Student: Here is the target, a bacterial HicB family antitoxin from a type II toxin-antitoxin system: MEYKGFVAQIDYDADVDSFCGCVVNMSSPVTFYGKTTAELRQEFARSVDIWFEVCRERGIEPEKPYSGRLTVRMTPEIHRMIAAAAAVSGKSLNTWAVDALKDSATHV

The starting binder is this antibody Fv: VH: QVQLVQSGAEVKKPGSSVKVSCKASGYTFTNYWMHWVRQAPGQGLEWIGVIIPSNDWTAYNQKFKGRATITADKSTSTAYMELSSLRSEDTAVYYCARRLPFGGGPVSDSIVWGQGTLVTVSS VL: QIQLTQSPSSLSASVGDRVTITCSASSSVLWFYWYQQKPGKAPKAWIYKASNLESGVPSRFSGSGSGTDYTLTISSLQPEDFATYYCQQHYRYPYTFGGGTKVEIK

Computed backbone of the complex, before any changes:
């Protein structure tokens, strides 16, 4: 579920017999609840919009959704190592790095 | 000015019900969540439940599930908490509290409390 | 449910003393708050997100902690600080409060 570049994960909360949403690409999770997909979408938009309004009222710069872009600094030696690994795998450097980061993130 | 004005004190007999009202003003009623909290004399704070007025979603502390009913009337910007099958241990000050739909983050949750409603349950 | 254990339940201290109140959660929480309540009054929001002072709260107050262990500190106790202080988690239903710490001066 997406709104203004923010993405929410929807889970069933058995304790309240409801679907709950949490914005996953925000360091300060915005939450919302609803019993139908229509209610969830409406409450998602409402909660995000209230977040921006409160930030504006307090002079706080609201965080932006993750762009999917990451800059990593490394030594020239490490850069050569991953470039070689990507070439052996038949992958671009970016594709290889994304696959490696994904594997690391999903395997703790 | 944001205000939550609660109904007046009530004296009830065991086994009866009470319905406390909380009239909101000074903000967009449907943009905030309304919580109910109670405090028995000389005791700490106890969360009862919450309503999201925009979609009438509710959640309750399991201690009160089956006895507490929280509702909201968007046309009057008023929330209600009804507690049934009253017992002497339900004697408390009952508060409504408005909160933002998010916790954590760089901003306060902007909680505003009502003045409290004393409910006394005695035979 | 997440239980919050506050310590001490009460304390007596002199004006100018440093006071520390602790609150332990039974599991990790992200959204942690402190309230001040004076007799006959509704609670007041005091500290949000564990360490951020609400508007109008004197700088002698501070909060710290993360995960399961949180503290509220008054660096130099003043007469107006006589109150009961409650911790709260607003992370998982049911929302829960600590048992309170009554601060008595003198």
């Amino acid at each position: 579920m997406e709104y203004k570049g923010f993405v929410a994960q929807i889970d069933y909360d058995a304790d309240v017999d409801s679907f709950c949403g949490c914005v996953v690409n925000m360091s300060s999770p915005v939450t919302f609840y609803g019993k139908t997909t229509a209610e969830l979408r409406q409450e998602f938009a409402r909660s995000v919009d209230i977040w921006f309004e409160v930030c504006r009222e307090r002079g706080i710069e609201p965080e932006k959704p993750y762009s999917g872009r990451l800059t990593v600094r490394m030594t020239p030696e490490i850069h050569r190592m991953i470039a070689a690994a990507a070439a052996v795998s038949g992958k671009s450097l970016n594709t290889w790095a994304v696959d490696a980061l994904k594997d690391s993130a999903t395997h703790v | 000015q944001v205000q939550l004005v609660q109904s007046g004190a009530e004296v009830k007999k065991p086994g009866s019900s009470v319905k406390v009202s909380c009239k909101a003003s000074g903000y967009t009623f449907t943009n905030y969540w309304m919580h109910w909290v109670r405090q028995a004399p000389g005791q700490g704070l106890e969360w009862i439940g919450v309503i999201i007025p925009s979609n009438d979603w509710t959640a309750y502390n399991q201690k009160f599930k089956g006895r507490a009913t929280i509702t909201a009337d968007k046309s009057t910007s008023t929330a209600y908490m009804e507690l049934s099958s009253l017992r002497s241990e339900d004697t408390a000050v009952y508060y409504c509290a408005r909160r933002l739909p998010f916790g954590g983050g760089p901003v306060s949750d902007s909680i505003v409390w009502g003045q409290g409603t004393l409910v006394t349950v005695s035979s | 449910q997440i239980q919050l254990t506050q310590s001490p339940s009460s304390l007596s201290a002199s004006v100018g003393d440093r006071v520390t109140i602790t609150c332990s959660a039974s599991s990790s929480v992200l959204w942690f708050y402190w309230y001040q309540q004076k007799p006959g009054k509704a609670p007041k929001a005091w500290i949000y997100k564990a360490s951020n002072l609400e508007s109008g709260v004197p700088s002698r107050f501070s909060g710290s902690g993360s995960g399961t262990d949180y503290t509220l500190t008054i660096s130099s106790l003043q007469p107006e600080d006589f109150a009961t202080y409650y911790c709260q988690q607003h992370y998982r239903y049911p929302y829960t409060f600590g048992g309170g710490t009554k601060v008595e001066i003198k």

What is the site like?

Tutor: The heavy chain meets a helical surface of the target, where hydrophobic Ile50, Trp51 and Val54 lie among charged Glu43, Arg46 and Arg58. Both antibody chains also reach the target strand carrying Thr31 and Tyr33. Numbering runs sequentially along each chain rather than following an antibody scheme. Every structure and binding outcome we discuss comes from computation, not experiment.

Student: What happens with light-chain L30G? Leu30, in CDR-L1, has no lasting contact with the target.

Tutor: It gives a predicted gain and becomes the baseline. Glycine makes no stable contact either, and heavy-chain Pro106 loses its contact with target Ile60, so the contacts don't explain the improvement.

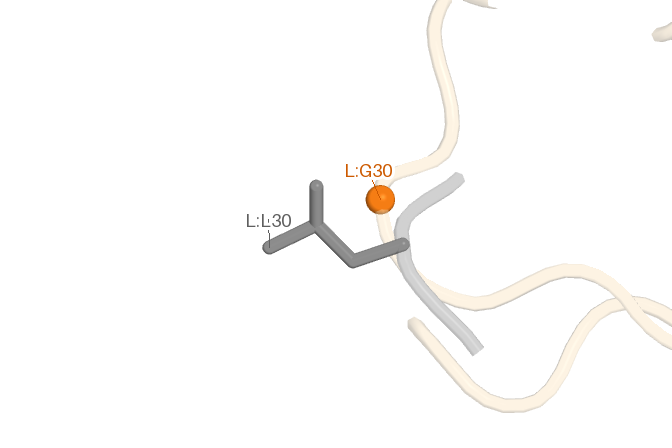
Light-chain L30G is shown with old in gray and new in orange; target residues, blue in close-ups, are too distant to appear here. Here and below, any dashes link polar atoms that lie close in one sampled model; a bond that most other predictions lack is treated as absent in the text.

Student: And heavy-chain I52D? This CDR-H2 isoleucine rests against target Tyr33.

Tutor: A large predicted loss. Asp52 forms a salt bridge with target Arg46 but sits near target Glu43, which loses its hydrogen bond to heavy-chain Ser54. Repulsion between the acids and lost hydrophobic packing probably outweigh the bridge.

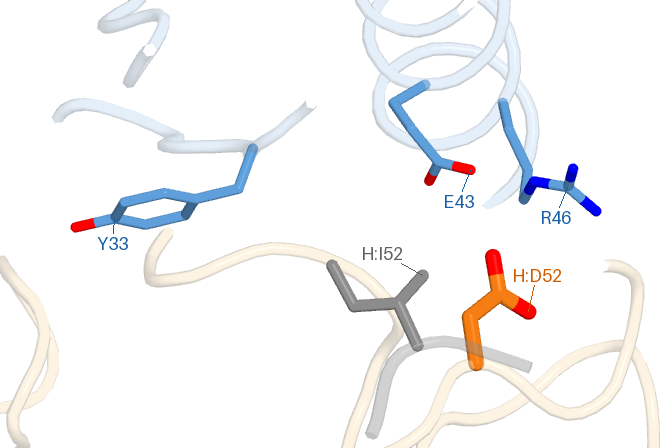
Heavy-chain I52D is shown with target Tyr33, Glu43 and Arg46.

Student: Heavy-chain Asn31, in CDR-H1, hydrogen-bonds to target Arg46 and touches Ile50. What does N31Y do?

Tutor: It is predicted to be damaging. Tyrosine keeps the contact with target Ile50 but gives up the bond to Arg46, apparently with nothing to compensate.

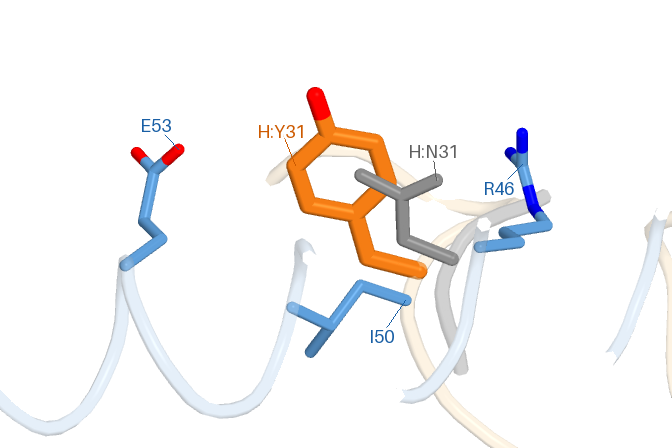
Heavy-chain N31Y appears beside target Arg46, Ile50 and Glu53.

Student: What about heavy-chain L100G, where the CDR-H3 leucine leans on target Val54?

Tutor: The predicted loss is large. That contact disappears, as does the one between heavy-chain Pro101 and target Ile50. Glycine likely leaves the helix's hydrophobic face less covered and loosens the loop.

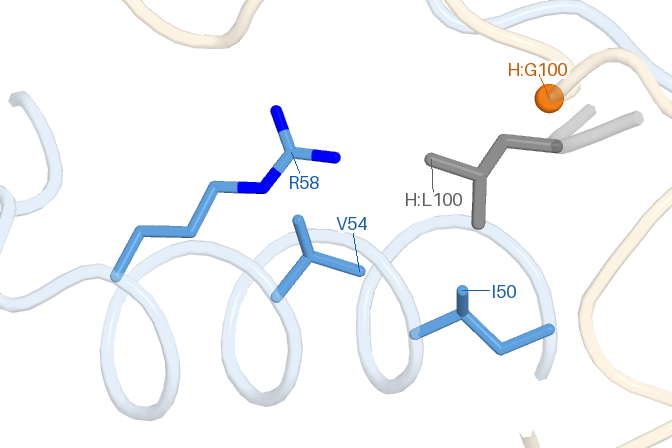
Heavy-chain L100G is drawn with target Ile50, Val54 and Arg58.

Student: Another variant combines heavy-chain N55V, S108P and I111A. Asn55 bonds to target Tyr33's backbone and touches Glu43. In CDR-H3, Ser108's backbone bonds to target Arg58, while Ile111 has no regular partner.

Tutor: Together they bring a predicted gain, and all three join the baseline. Val55 lies against target Glu39 and Glu43, and its backbone bonds to Lys35, as does that of heavy-chain Asp56. Pro108 meets target Arg58 and Ile60. Added packing and a stiffer loop may help, though no single mutation can be credited.

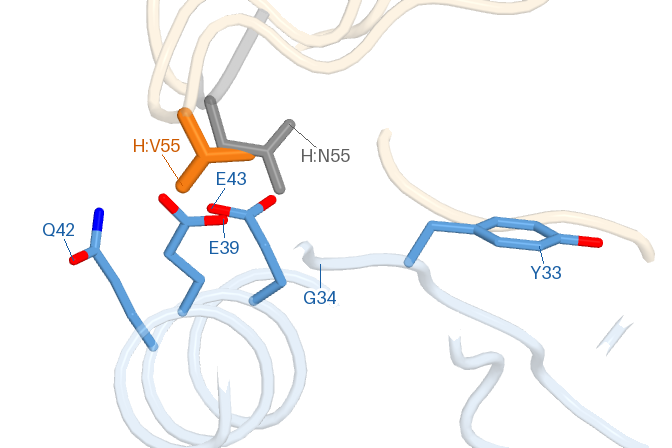
Heavy-chain N55V is shown with target Tyr33, Gly34, Glu39, Gln42 and Glu43.

Student: How about heavy-chain S54Y with light-chain R92E and Y93I? Ser54 bonds to target Glu43. In CDR-L3, Arg92 grazes target Asp15, and Tyr93 covers target Val16 and Tyr33.

Tutor: That is predicted to be severely damaging. The antibody cannot be placed reliably, so its contacts are unknown. An acid near target Asp15, or crowding at heavy-chain position 54, could be responsible.

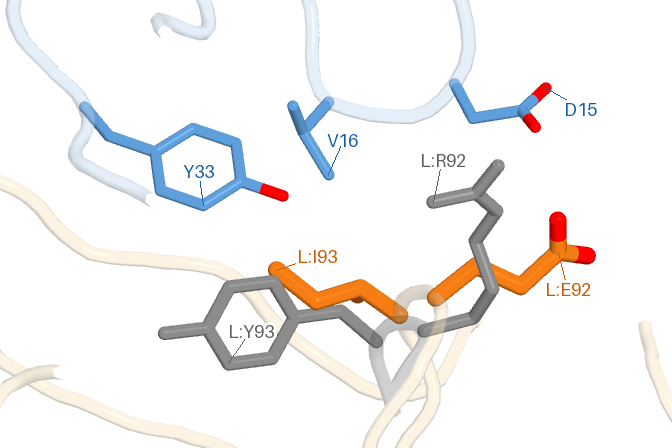
Light-chain Y93I and R92E appear with target Asp15, Val16 and Tyr33.

Student: Suppose that tyrosine changes through light-chain Y93R, alongside heavy-chain G103N and G104Y? In CDR-H3, Gly103's backbone bonds to target Thr31, and Gly104 brushes target Pro29.

Tutor: The result is a predicted loss, despite attractive new contacts. Arg93 forms salt bridges with target Asp13 and Asp15, and Tyr104 reaches target Met26, Ser28, Trp51 and Glu63. But Asn103 loses the backbone bonding to the target strand, which may be worth more in this pose.

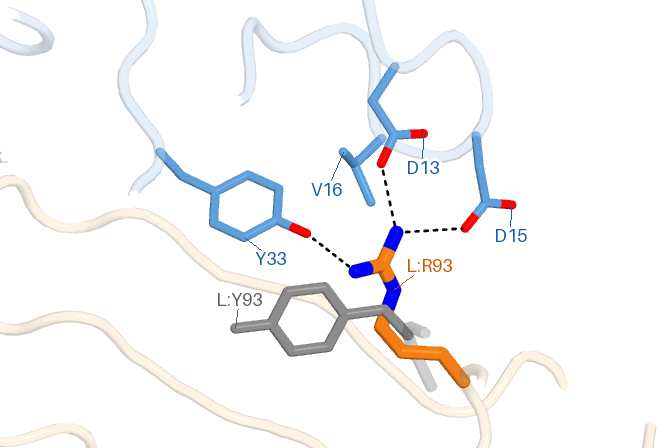
Light-chain Y93R is drawn with target Asp13, Asp15, Val16 and Tyr33.

Student: What does heavy-chain N31Y do on the current baseline, where Asn31 still contacts target Arg46 and Ile50?

Tutor: Here it causes a large predicted loss, and no trustworthy pose emerges. Removing the hydrogen bond to target Arg46 without compensation is again a plausible cause.

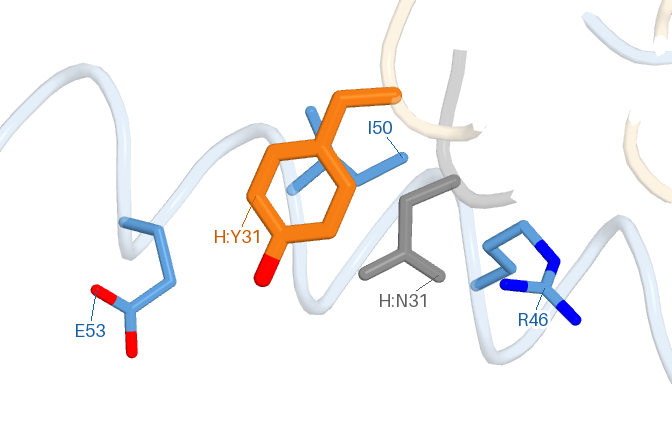
Heavy-chain N31Y is shown near target Arg46, Ile50 and Glu53.

Student: And heavy-chain S54E, D56Y and P106Y? Ser54 bonds to target Glu43, Asp56's backbone bonds to target Lys35, and Pro106 nestles against target Ser28 and Trp51.

Tutor: This variant is predicted to be very damaging. Glu54 gains a salt bridge to target Arg46, but Tyr56 makes no stable contact and Tyr106 only skims target Ser28 and Ile60. Losing proline's compact fit against target Trp51 may contribute.

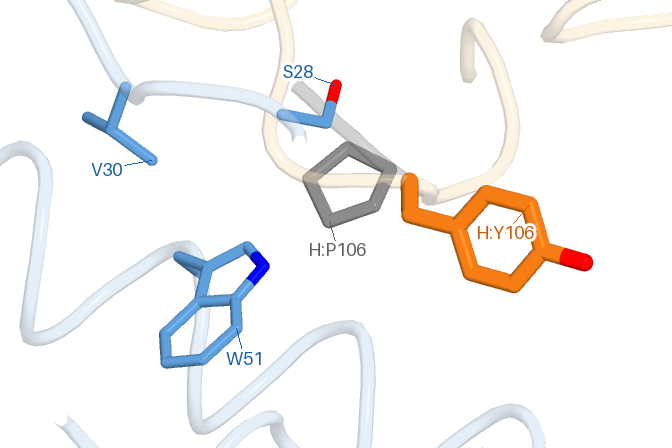
Heavy-chain P106Y appears with target Ser28, Val30 and Trp51.

Student: Consider heavy-chain N31E, V55Q and F102Y. Asn31 contacts target Arg46 and Ile50, Val55 contacts target Lys35, Glu39 and Glu43, and Phe102 sits among target Val30, Ser47 and Trp51.

Tutor: A large predicted loss follows, with no dependable pose to inspect. A hydroxyl might fit poorly in Phe102's mostly hydrophobic surroundings, but the three effects cannot be separated.

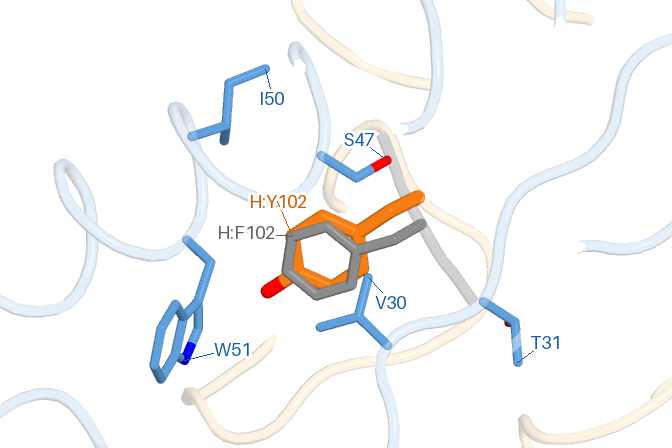
Heavy-chain F102Y is drawn with target Val30, Thr31, Ser47, Ile50 and Trp51.

Student: What of heavy-chain F102V and G103H with light-chain E54A? They change that same phenylalanine, the glycine bonded to target Thr31, and a CDR-L2 glutamate salt-bridged to target Arg58.

Tutor: They are predicted to be highly damaging. The pose shifts, Val102 retains only target Trp51, His103 touches target Thr31 without the backbone bonds, and the salt bridge is gone. Valine is probably too small to fill the ring's place, though each loss could matter.

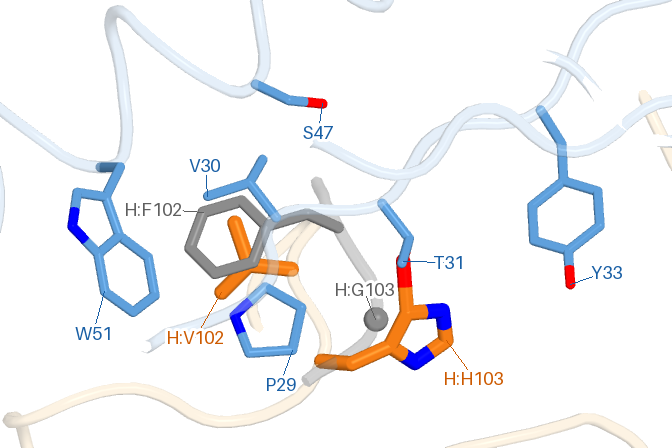
Heavy-chain F102V and G103H appear with target Pro29, Val30, Thr31, Tyr33, Ser47 and Trp51.

Student: How do heavy-chain W33P, S54G and P108Y fare? Trp33, in CDR-H1, lies against target Phe32 and Tyr33, Ser54 bonds to target Glu43, and Pro108 touches target Arg58 and Ile60.

Tutor: They produce a large predicted loss. Pro33 loses hold of the target, Gly54 makes only glancing contact, and Tyr108 keeps target Arg58 but not Ile60. The backbone bonds to target Lys35 also vanish. Replacing a broad aromatic ring with proline may unsettle this side of the interface.

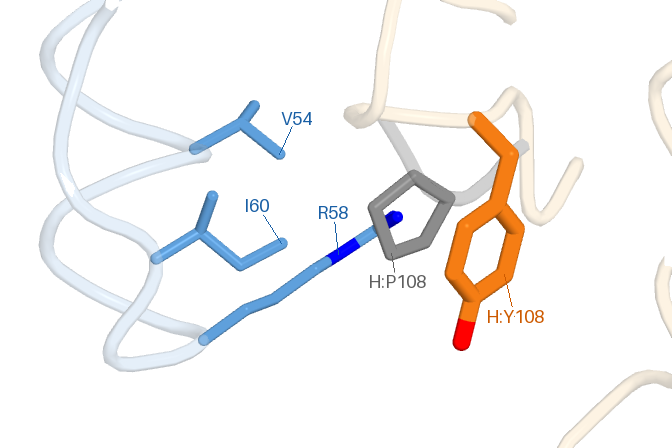
Heavy-chain P108Y is shown with target Val54, Arg58 and Ile60.

Student: And heavy-chain Y32F, S54D and P101L? Tyr32 touches target Ile50, Ser54 has that same bond, and Pro101 contacts target Arg46, Ser47 and Ile50.

Tutor: The predicted loss is severe, and the antibody's placement is uncertain. Aspartate might repel target Glu43, and leucine might reshape CDR-H3, but both ideas are conjecture.

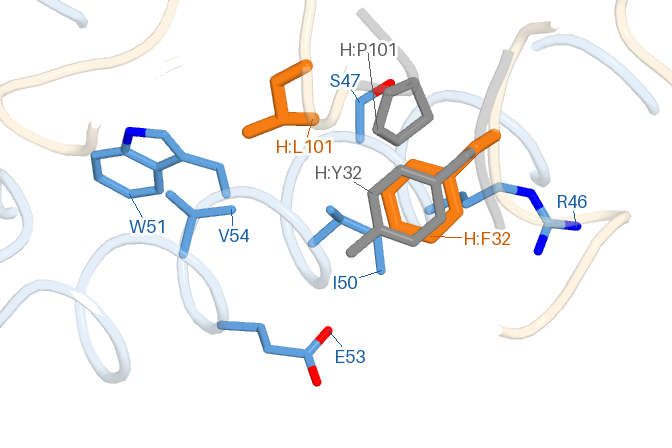
Heavy-chain P101L and Y32F are laid onto the earlier design's pose, with target Arg46, Ser47, Ile50, Trp51, Glu53 and Val54.

Student: What about heavy-chain N31Y and W33Y with light-chain F32L? Asn31 contacts target Arg46 and Ile50, Trp33 contacts target Phe32 and Tyr33, and the CDR-L1 phenylalanine has no consistent target contact.

Tutor: The combination is predicted to be advantageous and becomes the baseline. The pose shifts: heavy-chain Tyr31 lies on target Ile50 and Glu53, while heavy-chain Tyr33 hydrogen-bonds to target Glu43, which heavy-chain Ser54 releases. Heavy-chain Leu100 and Phe102 gain contacts with target Val54 and Val23, respectively. Since N31Y alone gives predicted losses, its companions probably allow a fit that offsets the missing bond to target Arg46.

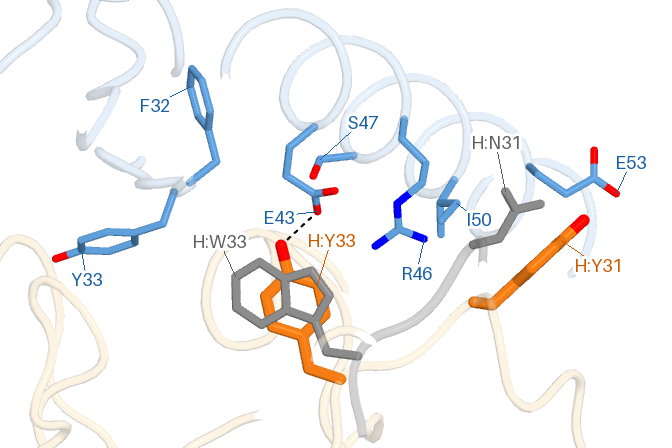
Heavy-chain W33Y and N31Y appear with target Phe32, Tyr33, Glu43, Arg46, Ser47, Ile50 and Glu53.

Student: From there, what about heavy-chain Y33K and S54L with light-chain W31N? The tyrosine bonds to target Glu43, the serine grazes target Arg46, and the CDR-L1 tryptophan both covers and bonds to target Ser28.

Tutor: That is a large predicted loss. Leu54 meets target Arg46 and Asn31 keeps a bond to target Ser28, but Lys33 finds no stable partner. Opposite charge apparently does not secure target Glu43, and the two lost rings may supply necessary shape.

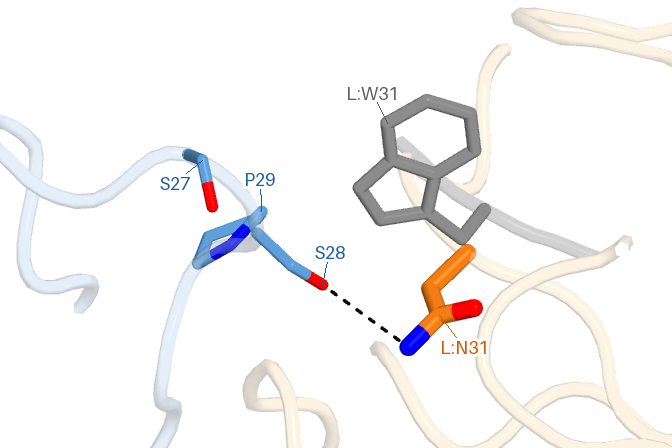
Light-chain W31N is drawn with target Ser27, Ser28 and Pro29.

Student: And heavy-chain T30F, V107I and D109S? Thr30's backbone bonds to target Arg46, Val107 touches target Val54 and Ile60, and Asp109 just reaches target Arg58.

Tutor: These are predicted to be strongly damaging. No reliable pose results, so contacts cannot explain it, although extra bulk near the helix is a possibility.

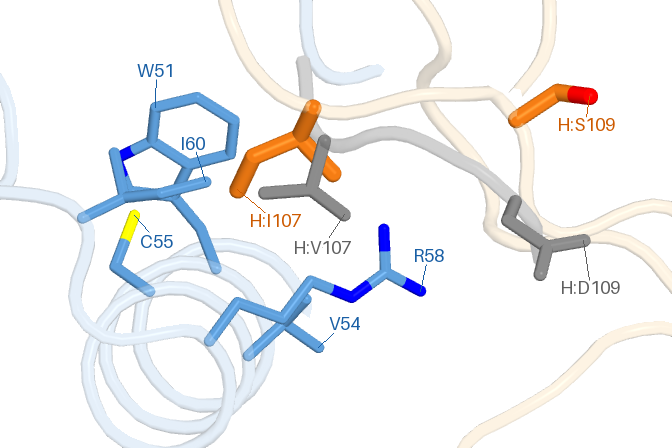
Heavy-chain V107I and D109S appear with target Trp51, Val54, Cys55, Arg58 and Ile60.

Student: Which design is best overall?

Tutor: The one carrying light-chain L30G and F32L with heavy-chain N31Y, W33Y, N55V, S108P and I111A. It shows a large predicted gain over the start, with a confidently modelled interface. Its sequence is: VH: QVQLVQSGAEVKKPGSSVKVSCKASGYTFTYYYMHWVRQAPGQGLEWIGVIIPSVDWTAYNQKFKGRATITADKSTSTAYMELSSLRSEDTAVYYCARRLPFGGGPVPDSAVWGQGTLVTVSS VL: QIQLTQSPSSLSASVGDRVTITCSASSSVGWLYWYQQKPGKAPKAWIYKASNLESGVPSRFSGSGSGTDYTLTISSLQPEDFATYYCQQHYRYPYTFGGGTKVEIK

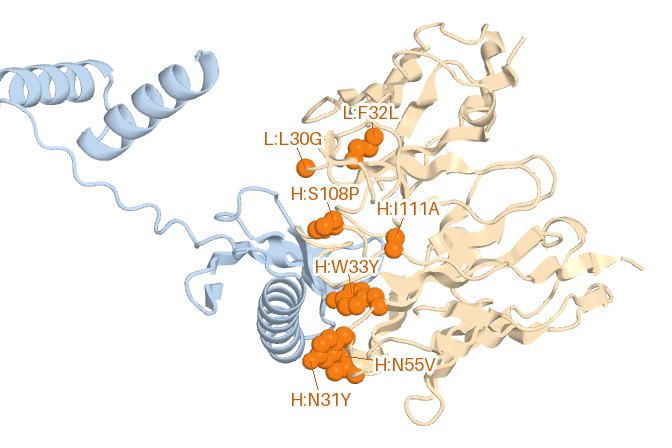
The whole final complex shows the target in pale blue, the binder in pale orange, and side chains differing from the start as orange spheres.

Student: So what does this target want from a binder?

Tutor: The predictions favor a hydrophobic heavy-chain CDR-H3. Leu100 and Val107 cover target Val54, while compact Pro101, Pro106 and Pro108 meet target Ile50, Trp51 and Ile60, respectively. Phe102 places a nonpolar ring among target Val23, Val30, Phe32 and Val48. Of these positions, only Leu100 is tested alone.

Around that core, they favor aromatics: heavy-chain Tyr31 on target Ile50, in its accompanying combination, heavy-chain Tyr33 bonded to target Glu43, and heavy-chain Trp57 along target Tyr33 to Lys35. Light-chain Trp31, Tyr91 and Tyr93 meet target Ser28, Thr31 and Tyr33, respectively, and light-chain Arg92 pairs with target Asp11.

On the heavy chain, they disfavor an acid at position 52, glycine at 100, and N31Y by itself. Variants replacing its Ser54, Phe102 or Gly103 all show predicted losses too, though always alongside other mutations. Overall, the predictions favor preserving close packing over adding salt bridges at its expense.